# Interface mutations in a minibinder against a bacterial response regulatory domain

The starting design is an 89-residue minibinder that lays a β-sheet against helices and loops of its target, a bacterial response regulatory domain-containing protein.

Target: MNTILILDDEYVVRQSFADYFEDSLWRVVQAETAEQALDLLETEQPEVAIVDIRLPGIDGDEFIREAISRKKQLAFVICSGSPSYGVPSDLQQQMKVSEHFFRKPVTNFQELEQDALRIMKKSA

Starting design: MEEKRFNFTARLNGREEPYSVTIYDKDSLHRLEIIQIDVPDQVILAVMITEDGDVWVQFKGRALRLDELPPDVREIVEKALAIDEEARQ

Backbone model:
Amino acid sequence: MNTILILDDEYVVRQSFADYFEDSLWRVVQAETAEQALDLLETEQPEVAIVDIRLPGIDGDEFIREAISRKKQLAFVICSGSPSYGVPSDLQQQMKVSEHFFRKPVTNFQELEQDALRIMKKSA
Amino acid sequence: MEEKRFNFTARLNGREEPYSVTIYDKDSLHRLEIIQIDVPDQVILAVMITEDGDVWVQFKGRALRLDELPPDVREIVEKALAIDEEARQ
Repeated sequence: MNTILILDDEYVVRQSFADYFEDSLWRVVQAETAEQALDLLETEQPEVAIVDIRLPGIDGDEFIREAISRKKQLAFVICSGSPSYGVPSDLQQQMKVSEHFFRKPVTNFQELEQDALRIMKKSA
Repeated sequence: MEEKRFNFTARLNGREEPYSVTIYDKDSLHRLEIIQIDVPDQVILAVMITEDGDVWVQFKGRALRLDELPPDVREIVEKALAIDEEARQ
């Protein structure tokens, strides 16, 4: 059973992702802040994270940087609602960070899942 | 836009049921979070409206347009959208 972390501060949006992945037989771990997500990495050991960039406190790209700095063994797929967001060049160079990012509103959850499966196997 | 919260009723499975809608902006997307009140298996709807006016609804792990929703779910969203329009005036 694959384990996915969903990091998103918007309860209903986060729950919609969780509903999709649970229906697809994933174990889902949810976090509403980057700080909470970092704590959960220590106990839940997710294999891939769906990361919202705009978060209260630490942003999602800083979450990714911190997780990599801590040498956590997970892959990342970025979600962003920001029209001006581009994946920073340092994250683009990381083999654990998907080169495909998903703009909100996410309209194709199957495509998101396929990318998550791809990147977690690539980084494994 | 500051977050605004409203209660309303809408029909679900032939019964009037209470809902809460929370309206706010994030990342240039206008958001309506709709949650059924005080039930254990609550209906949850995430509505996102783009700058171009496109409406997307996330419901039970699916992203749907208004015309793709079950009729009673569409009524819930349409009532929330009407509340949103009035709150913006």

Binder Tyr24, Lys26, Asp27 and Arg31 meet a charged patch formed by target Asp9, Glu10, Asp52 and Arg54. Binder Ile35, Ile44, Ala46, Met48 and Trp56 cover a more hydrophobic surface around target Tyr11, Val12, Val13 and Pro105. All structures and outcomes here are computed predictions, untested by experiment.

Each variant is built on and compared with the incumbent, the best design so far. Residues belong to the binder unless labelled as the target's.

## K60H

Lys60, in a loop, grazes target Asp19 and Asp23. K60H is predicted to be strongly unfavorable for binding. No reliable binding pose emerges. The lysine's charge may attract these aspartates, but such slight contacts hardly explain so large an effect.

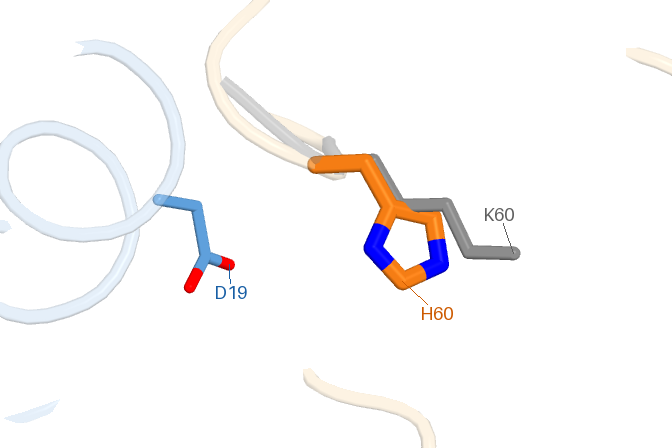
K60H near target Asp19, with the old side chain gray, the new one orange and target residues blue. These views use one predicted model apiece and draw its polar contacts as dashes; the text counts only contacts that most of the models share.

## K26R+I35R

Lys26, on strand 2, forms salt bridges with target Asp9 and Asp52; Ile35, on strand 3, rests against target Tyr11 and Val12. One would expect this variant to bind far more weakly than the incumbent. It cannot be placed with confidence. Arginine may fit the lysine's site poorly, or bring unwelcome charge to a hydrophobic contact.

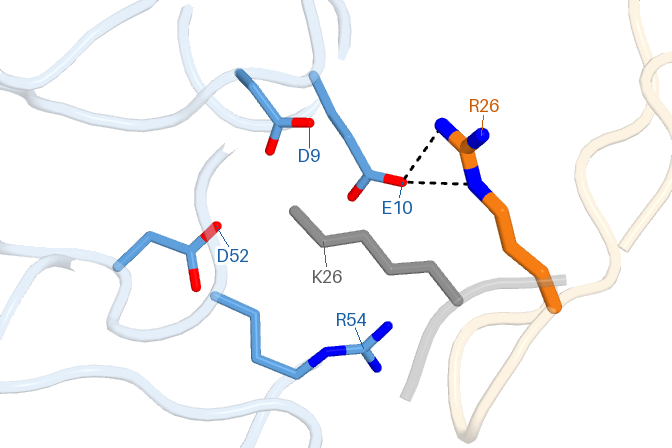
K26R with target Asp9, Glu10, Asp52 and Arg54.

## E33A+Q58Y

Glu33, on strand 3, touches target Val12. Gln58, on strand 5, contacts target Ser16 and Phe109 and hydrogen-bonds to the backbone of target Val106. Predicted affinity after E33A+Q58Y stands below the incumbent's. Tyr58 keeps that bond and adds packing, but Ala33 makes no lasting contact and Asp27 loses its salt bridge to target Arg54. These losses may outweigh the gain.

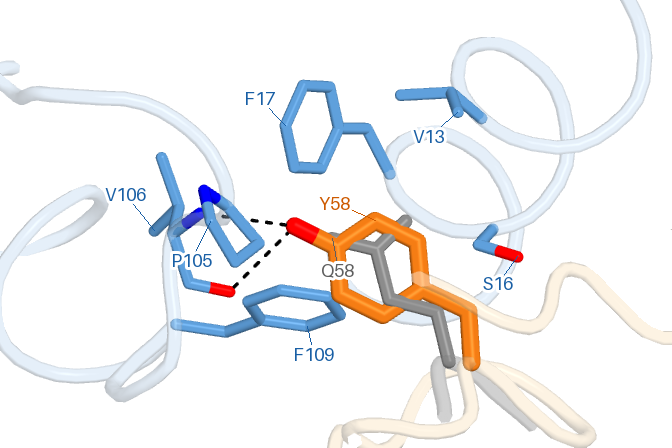
Q58Y with target Val13, Ser16, Phe17, Pro105, Val106 and Phe109.

## L29F+R31S

On strand 3, Leu29 lies against target Lys104 and Pro105, and Arg31 pairs with target Glu10. With L29F+R31S, modelled affinity falls sharply. The pose becomes uncertain. Serine cannot replace the salt bridge, though the bulkier phenylalanine could also be responsible.

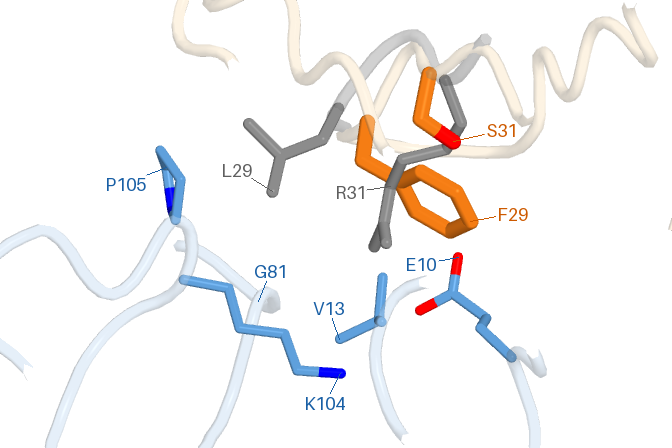
L29F+R31S laid onto the earlier design's pose, with target Glu10, Val13, Gly81, Lys104 and Pro105.

## D27Y+A46G

Loop residue Asp27 forms a salt bridge with target Arg54; Ala46, on strand 4, touches target Val12 and Val13. The computed effect on binding is very unfavorable. No dependable complex results, perhaps because a charge pair is removed or because glycine loosens the strand.

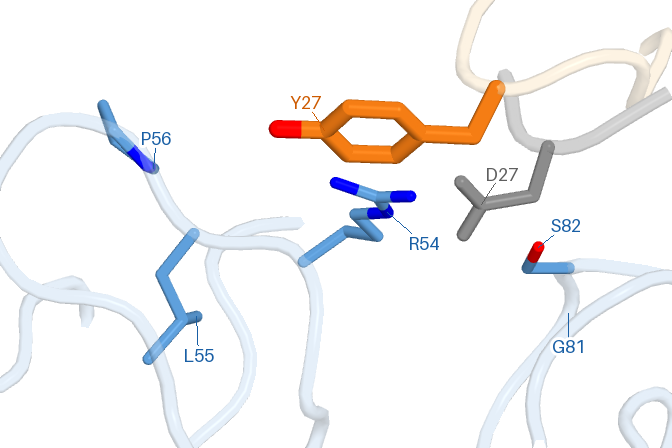
D27Y with target Arg54, Leu55, Pro56, Gly81 and Ser82.

## M48F+Q58L

Met48, on strand 4, contacts target Val13 and Pro105, while Gln58 meets target Ser16, Val106 and Phe109. M48F+Q58L is predicted to be favorable for binding and becomes the incumbent. Phe48 keeps the same partners, and Leu58 contacts target Val13 and Ser16, giving up the backbone bond. Better hydrophobic cover of target Val13 is a plausible reason, though neither mutation is isolated.

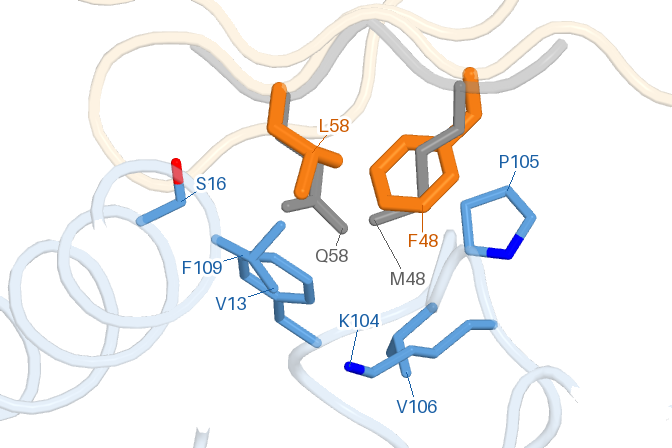
M48F+Q58L with target Val13, Ser16, Lys104, Pro105, Val106 and Phe109.

## G61Y

Gly61, in a loop, lightly brushes target Ser16, Asp19, Tyr20 and Phe109. One would expect the G61Y variant to bind much more weakly than the incumbent. It finds no convincing pose, suggesting that the loop needs glycine's small size or flexibility.

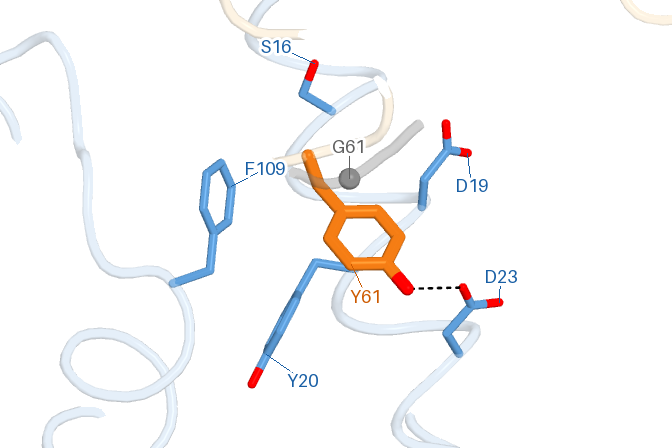
G61Y with target Ser16, Asp19, Tyr20, Asp23 and Phe109.

## I44M

Ile44, on strand 4, sits against target Tyr11, Val12 and Gln15. Computed affinity after I44M stands above the incumbent's, and the mutation is carried forward. Met44 keeps those partners, while the Gly61 backbone gains a hydrogen bond to target Ser16. The unbranched side chain may let the sheet settle better against the helix.

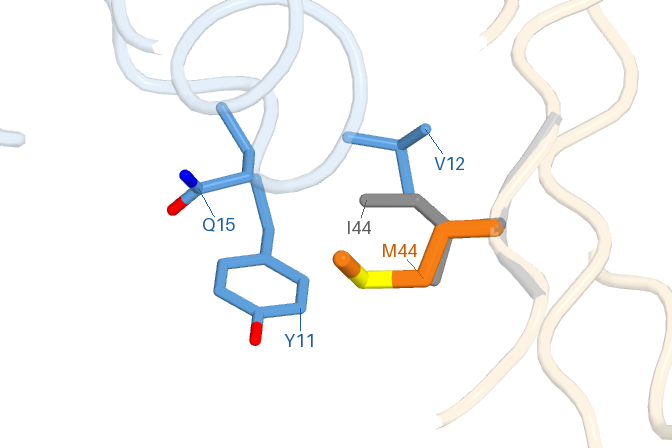
I44M with target Tyr11, Val12 and Gln15.

## Y24H+E33D

Tyr24, on strand 2, hydrogen-bonds to target Glu10, and Glu33 now bonds to the backbone of target Val12. With Y24H+E33D, predicted affinity falls steeply. His24 disengages, and Asp33 touches target Val12 without the bond. Both replacements may be too short to preserve the hydrogen bonds.

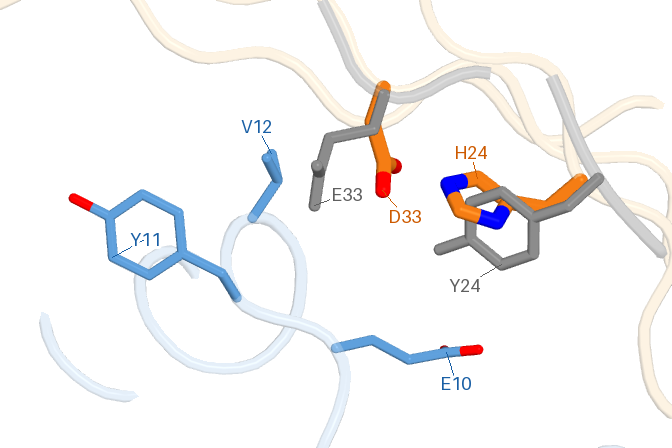
Y24H+E33D with target Glu10, Tyr11 and Val12.

## K26M+F59T

Lys26 now pairs with target Asp9, Glu10 and Asp52; Phe59, on strand 5, only skims target Ser16. The modelled effect on binding is strongly unfavorable. Thr59 remains marginal, Met26 has no stable contact, and Tyr24 loses target Glu10. The missing positive charge is the likelier cause.

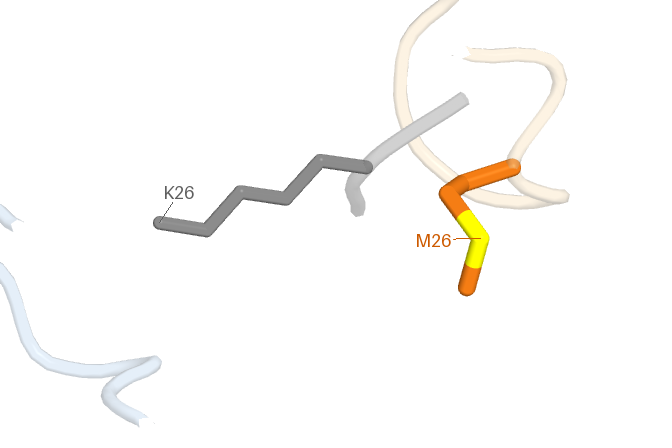
K26M, with the old binder laid onto the new pose and no target residue close enough to draw.

## R11P+L58Y

Arg11, on strand 1, has no persistent target contact; Leu58 touches target Val13 and Ser16. R11P+L58Y is predicted to favor binding, and both mutations are kept. Pro11 also stays out of contact. Tyr58 adds target Phe17, Pro105, Val106 and Phe109 as partners and restores the bond to the target's Val106 backbone. A ring with a polar tip appears to suit this site, although Pro11 may contribute indirectly.

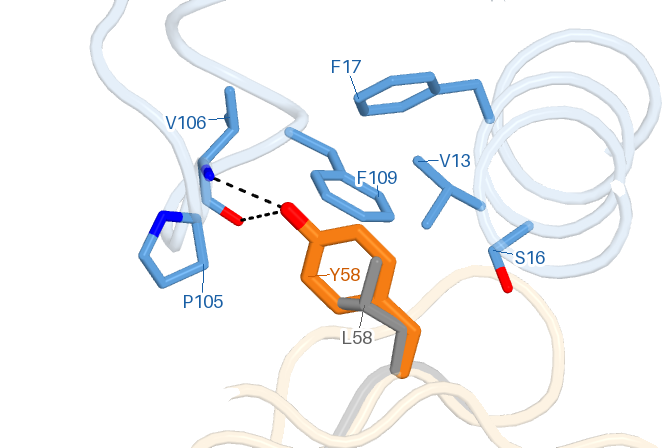
L58Y with target Val13, Ser16, Phe17, Pro105, Val106 and Phe109.

## Y58F

Tyr58 combines broad packing with its bond to target Val106. One would expect the Y58F variant to bind more weakly than the incumbent. Phe58 retains most of the packing but loses the bond and the contact with target Phe17. Only the hydroxyl differs, which supports a role for it and suggests that E33A was the liability in E33A+Q58Y.

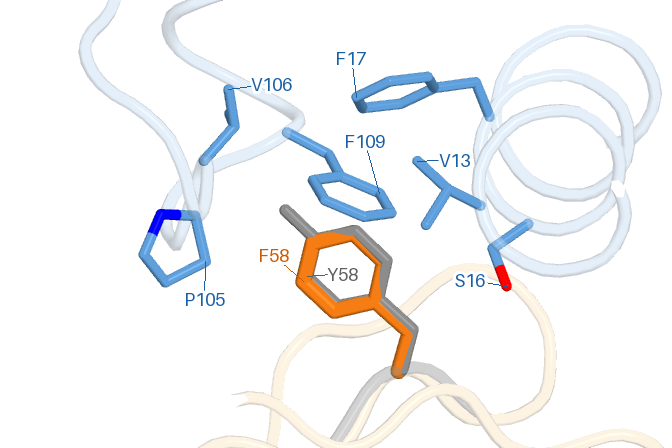
Y58F with target Val13, Ser16, Phe17, Pro105, Val106 and Phe109.

## D27Y+F48W

Asp27 pairs with target Arg54 and bonds to the backbone of target Gly81; Phe48 covers target Val13 and Pro105. Predicted affinity after D27Y+F48W stands far below the incumbent's. Trp48 additionally reaches target Lys104, but Tyr27 loses both polar links and Tyr24 leaves target Glu10. Extra packing apparently cannot offset disruption of the charged patch.

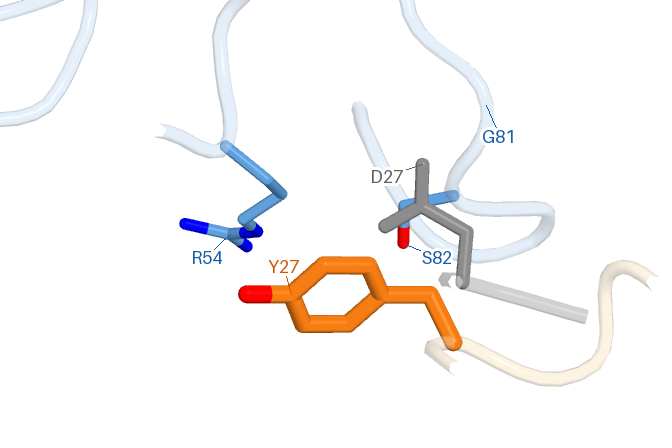
D27Y with target Arg54, Gly81 and Ser82.

## D27Q+G61T

Asp27 engages target Arg54, Gly81 and Ser82, while Gly61 hovers by the target helix. With D27Q+G61T, computed affinity drops greatly. Thr61 packs against target Asp19 and Tyr20, but Gln27 holds no contact and Tyr24 again loses target Glu10. A neutral amide may be no substitute for the carboxylate, though threonine could share the blame.

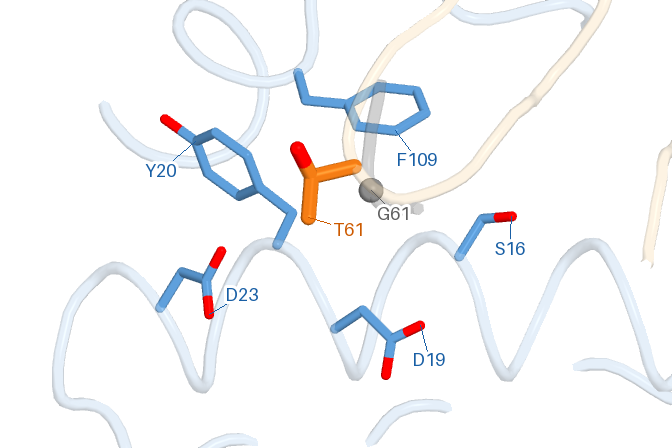
G61T with target Ser16, Asp19, Tyr20, Asp23 and Phe109.

## K26E+A63E

Lys26 bridges three target carboxylates; Ala63, on strand 6, touches target Thr107 and Phe109. The predicted effect on binding is highly unfavorable. Glu63 gains a bond to the backbone of target Phe109, but Glu26 disengages, probably repelled by the acidic cluster.

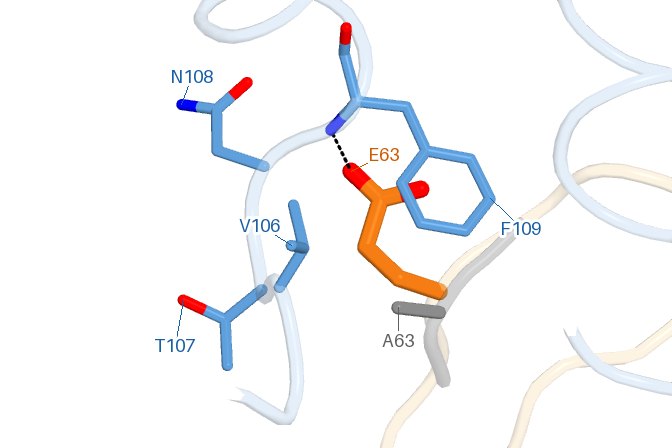
A63E with target Val106, Thr107, Asn108 and Phe109.

## D27W

Asp27 ties its loop to target Arg54 and Gly81. D27W is modelled as strongly unfavorable for binding. Trp27 leans on target Arg54 and Ser82 without either polar link, and Tyr24 and Lys26 stop packing against target Glu10. This single mutation suggests that the small acidic residue also helps position its neighbors.

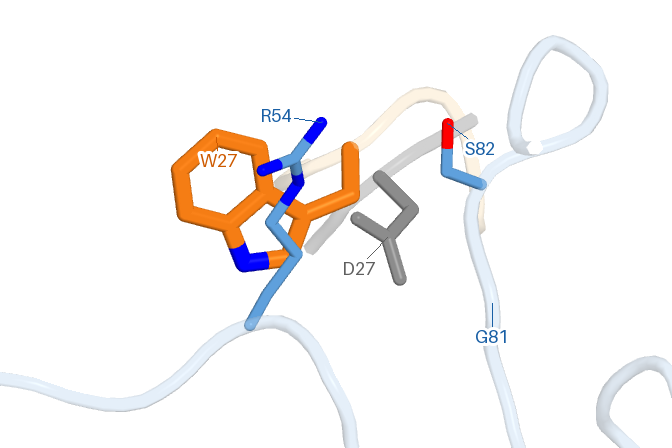
D27W with target Arg54, Gly81 and Ser82.

## F48M+K60R

Phe48 contacts target Val13 and Pro105, and Lys60 just reaches target Asp19. One would expect this variant to bind about as tightly as the incumbent, which is retained. Met48 keeps only target Pro105, while Arg60 grazes target Ser16 and Asp19. Preserving hydrophobicity and charge may suffice here, unless opposing effects cancel.

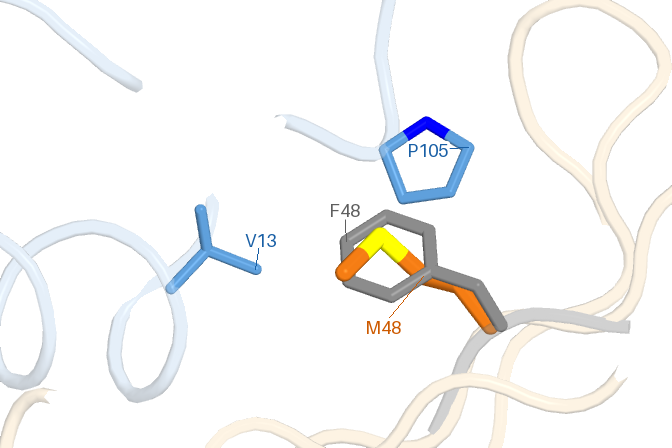
F48M with target Val13 and Pro105.

## K26Y+A46Y

Lys26 sits in the target's acidic cluster, and Ala46 touches target Val12. Modelled affinity after K26Y+A46Y stands far below the incumbent's. Tyr46 gains no partner, Tyr26 scarcely meets target Asp9 and Glu10, and Tyr24 loses its hydrogen bond. The lost salt bridges probably matter, though crowding at position 46 is also possible.

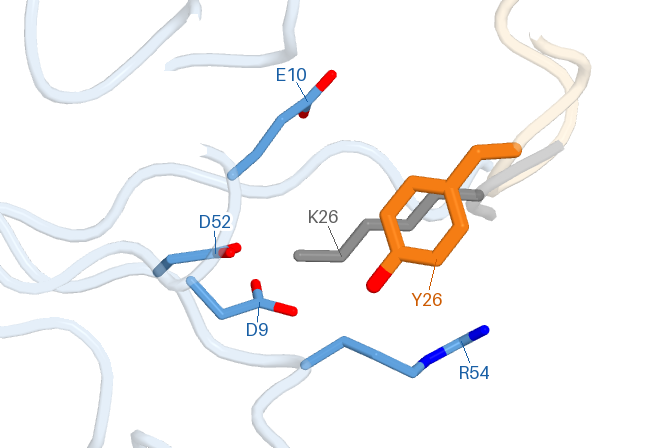
K26Y with target Asp9, Glu10, Asp52 and Arg54.

## R11P+I44M+M48F+Q58Y

The best design overall carries these four mutations relative to the start. It is predicted to bind far better than the starting design, with a confidently modelled interface.

Final design: MEEKRFNFTAPLNGREEPYSVTIYDKDSLHRLEIIQIDVPDQVMLAVFITEDGDVWVYFKGRALRLDELPPDVREIVEKALAIDEEARQ

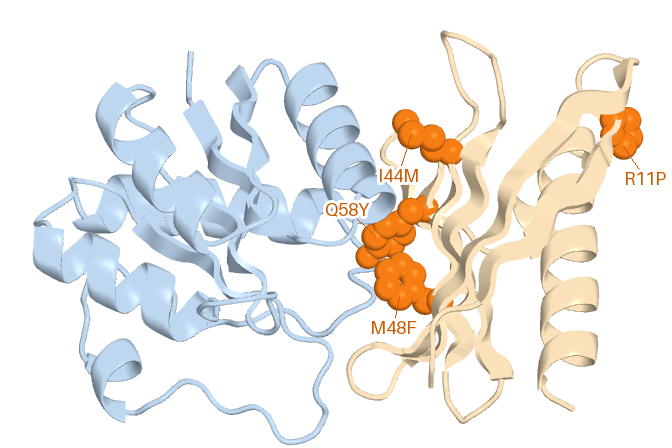
The final complex, with the target pale blue, the binder pale orange and side chains that differ from the start as orange spheres.

At the target's charged patch, the predictions favor keeping Lys26 among the carboxylates, Asp27 against target Arg54, and Tyr24 and Arg31 on target Glu10. Every variant altering these residues fares far worse, although only Asp27 is mutated alone. Nearby, position 33 appears to need glutamate's reach to the target backbone.

On the hydrophobic surface, they favor Tyr58, which offers both a ring for packing and a hydroxyl for the target's Val106 backbone, and flexible Met44. Position 48 appears to accept phenylalanine or methionine, while Ile35, Ala46, Trp56 and Ala63 complete the packing. The adjoining loop does best with a positive charge at 60 and glycine at 61. The changes to avoid are adding bulk at 27 or 61 and trading salt bridges or hydrogen bonds for packing alone.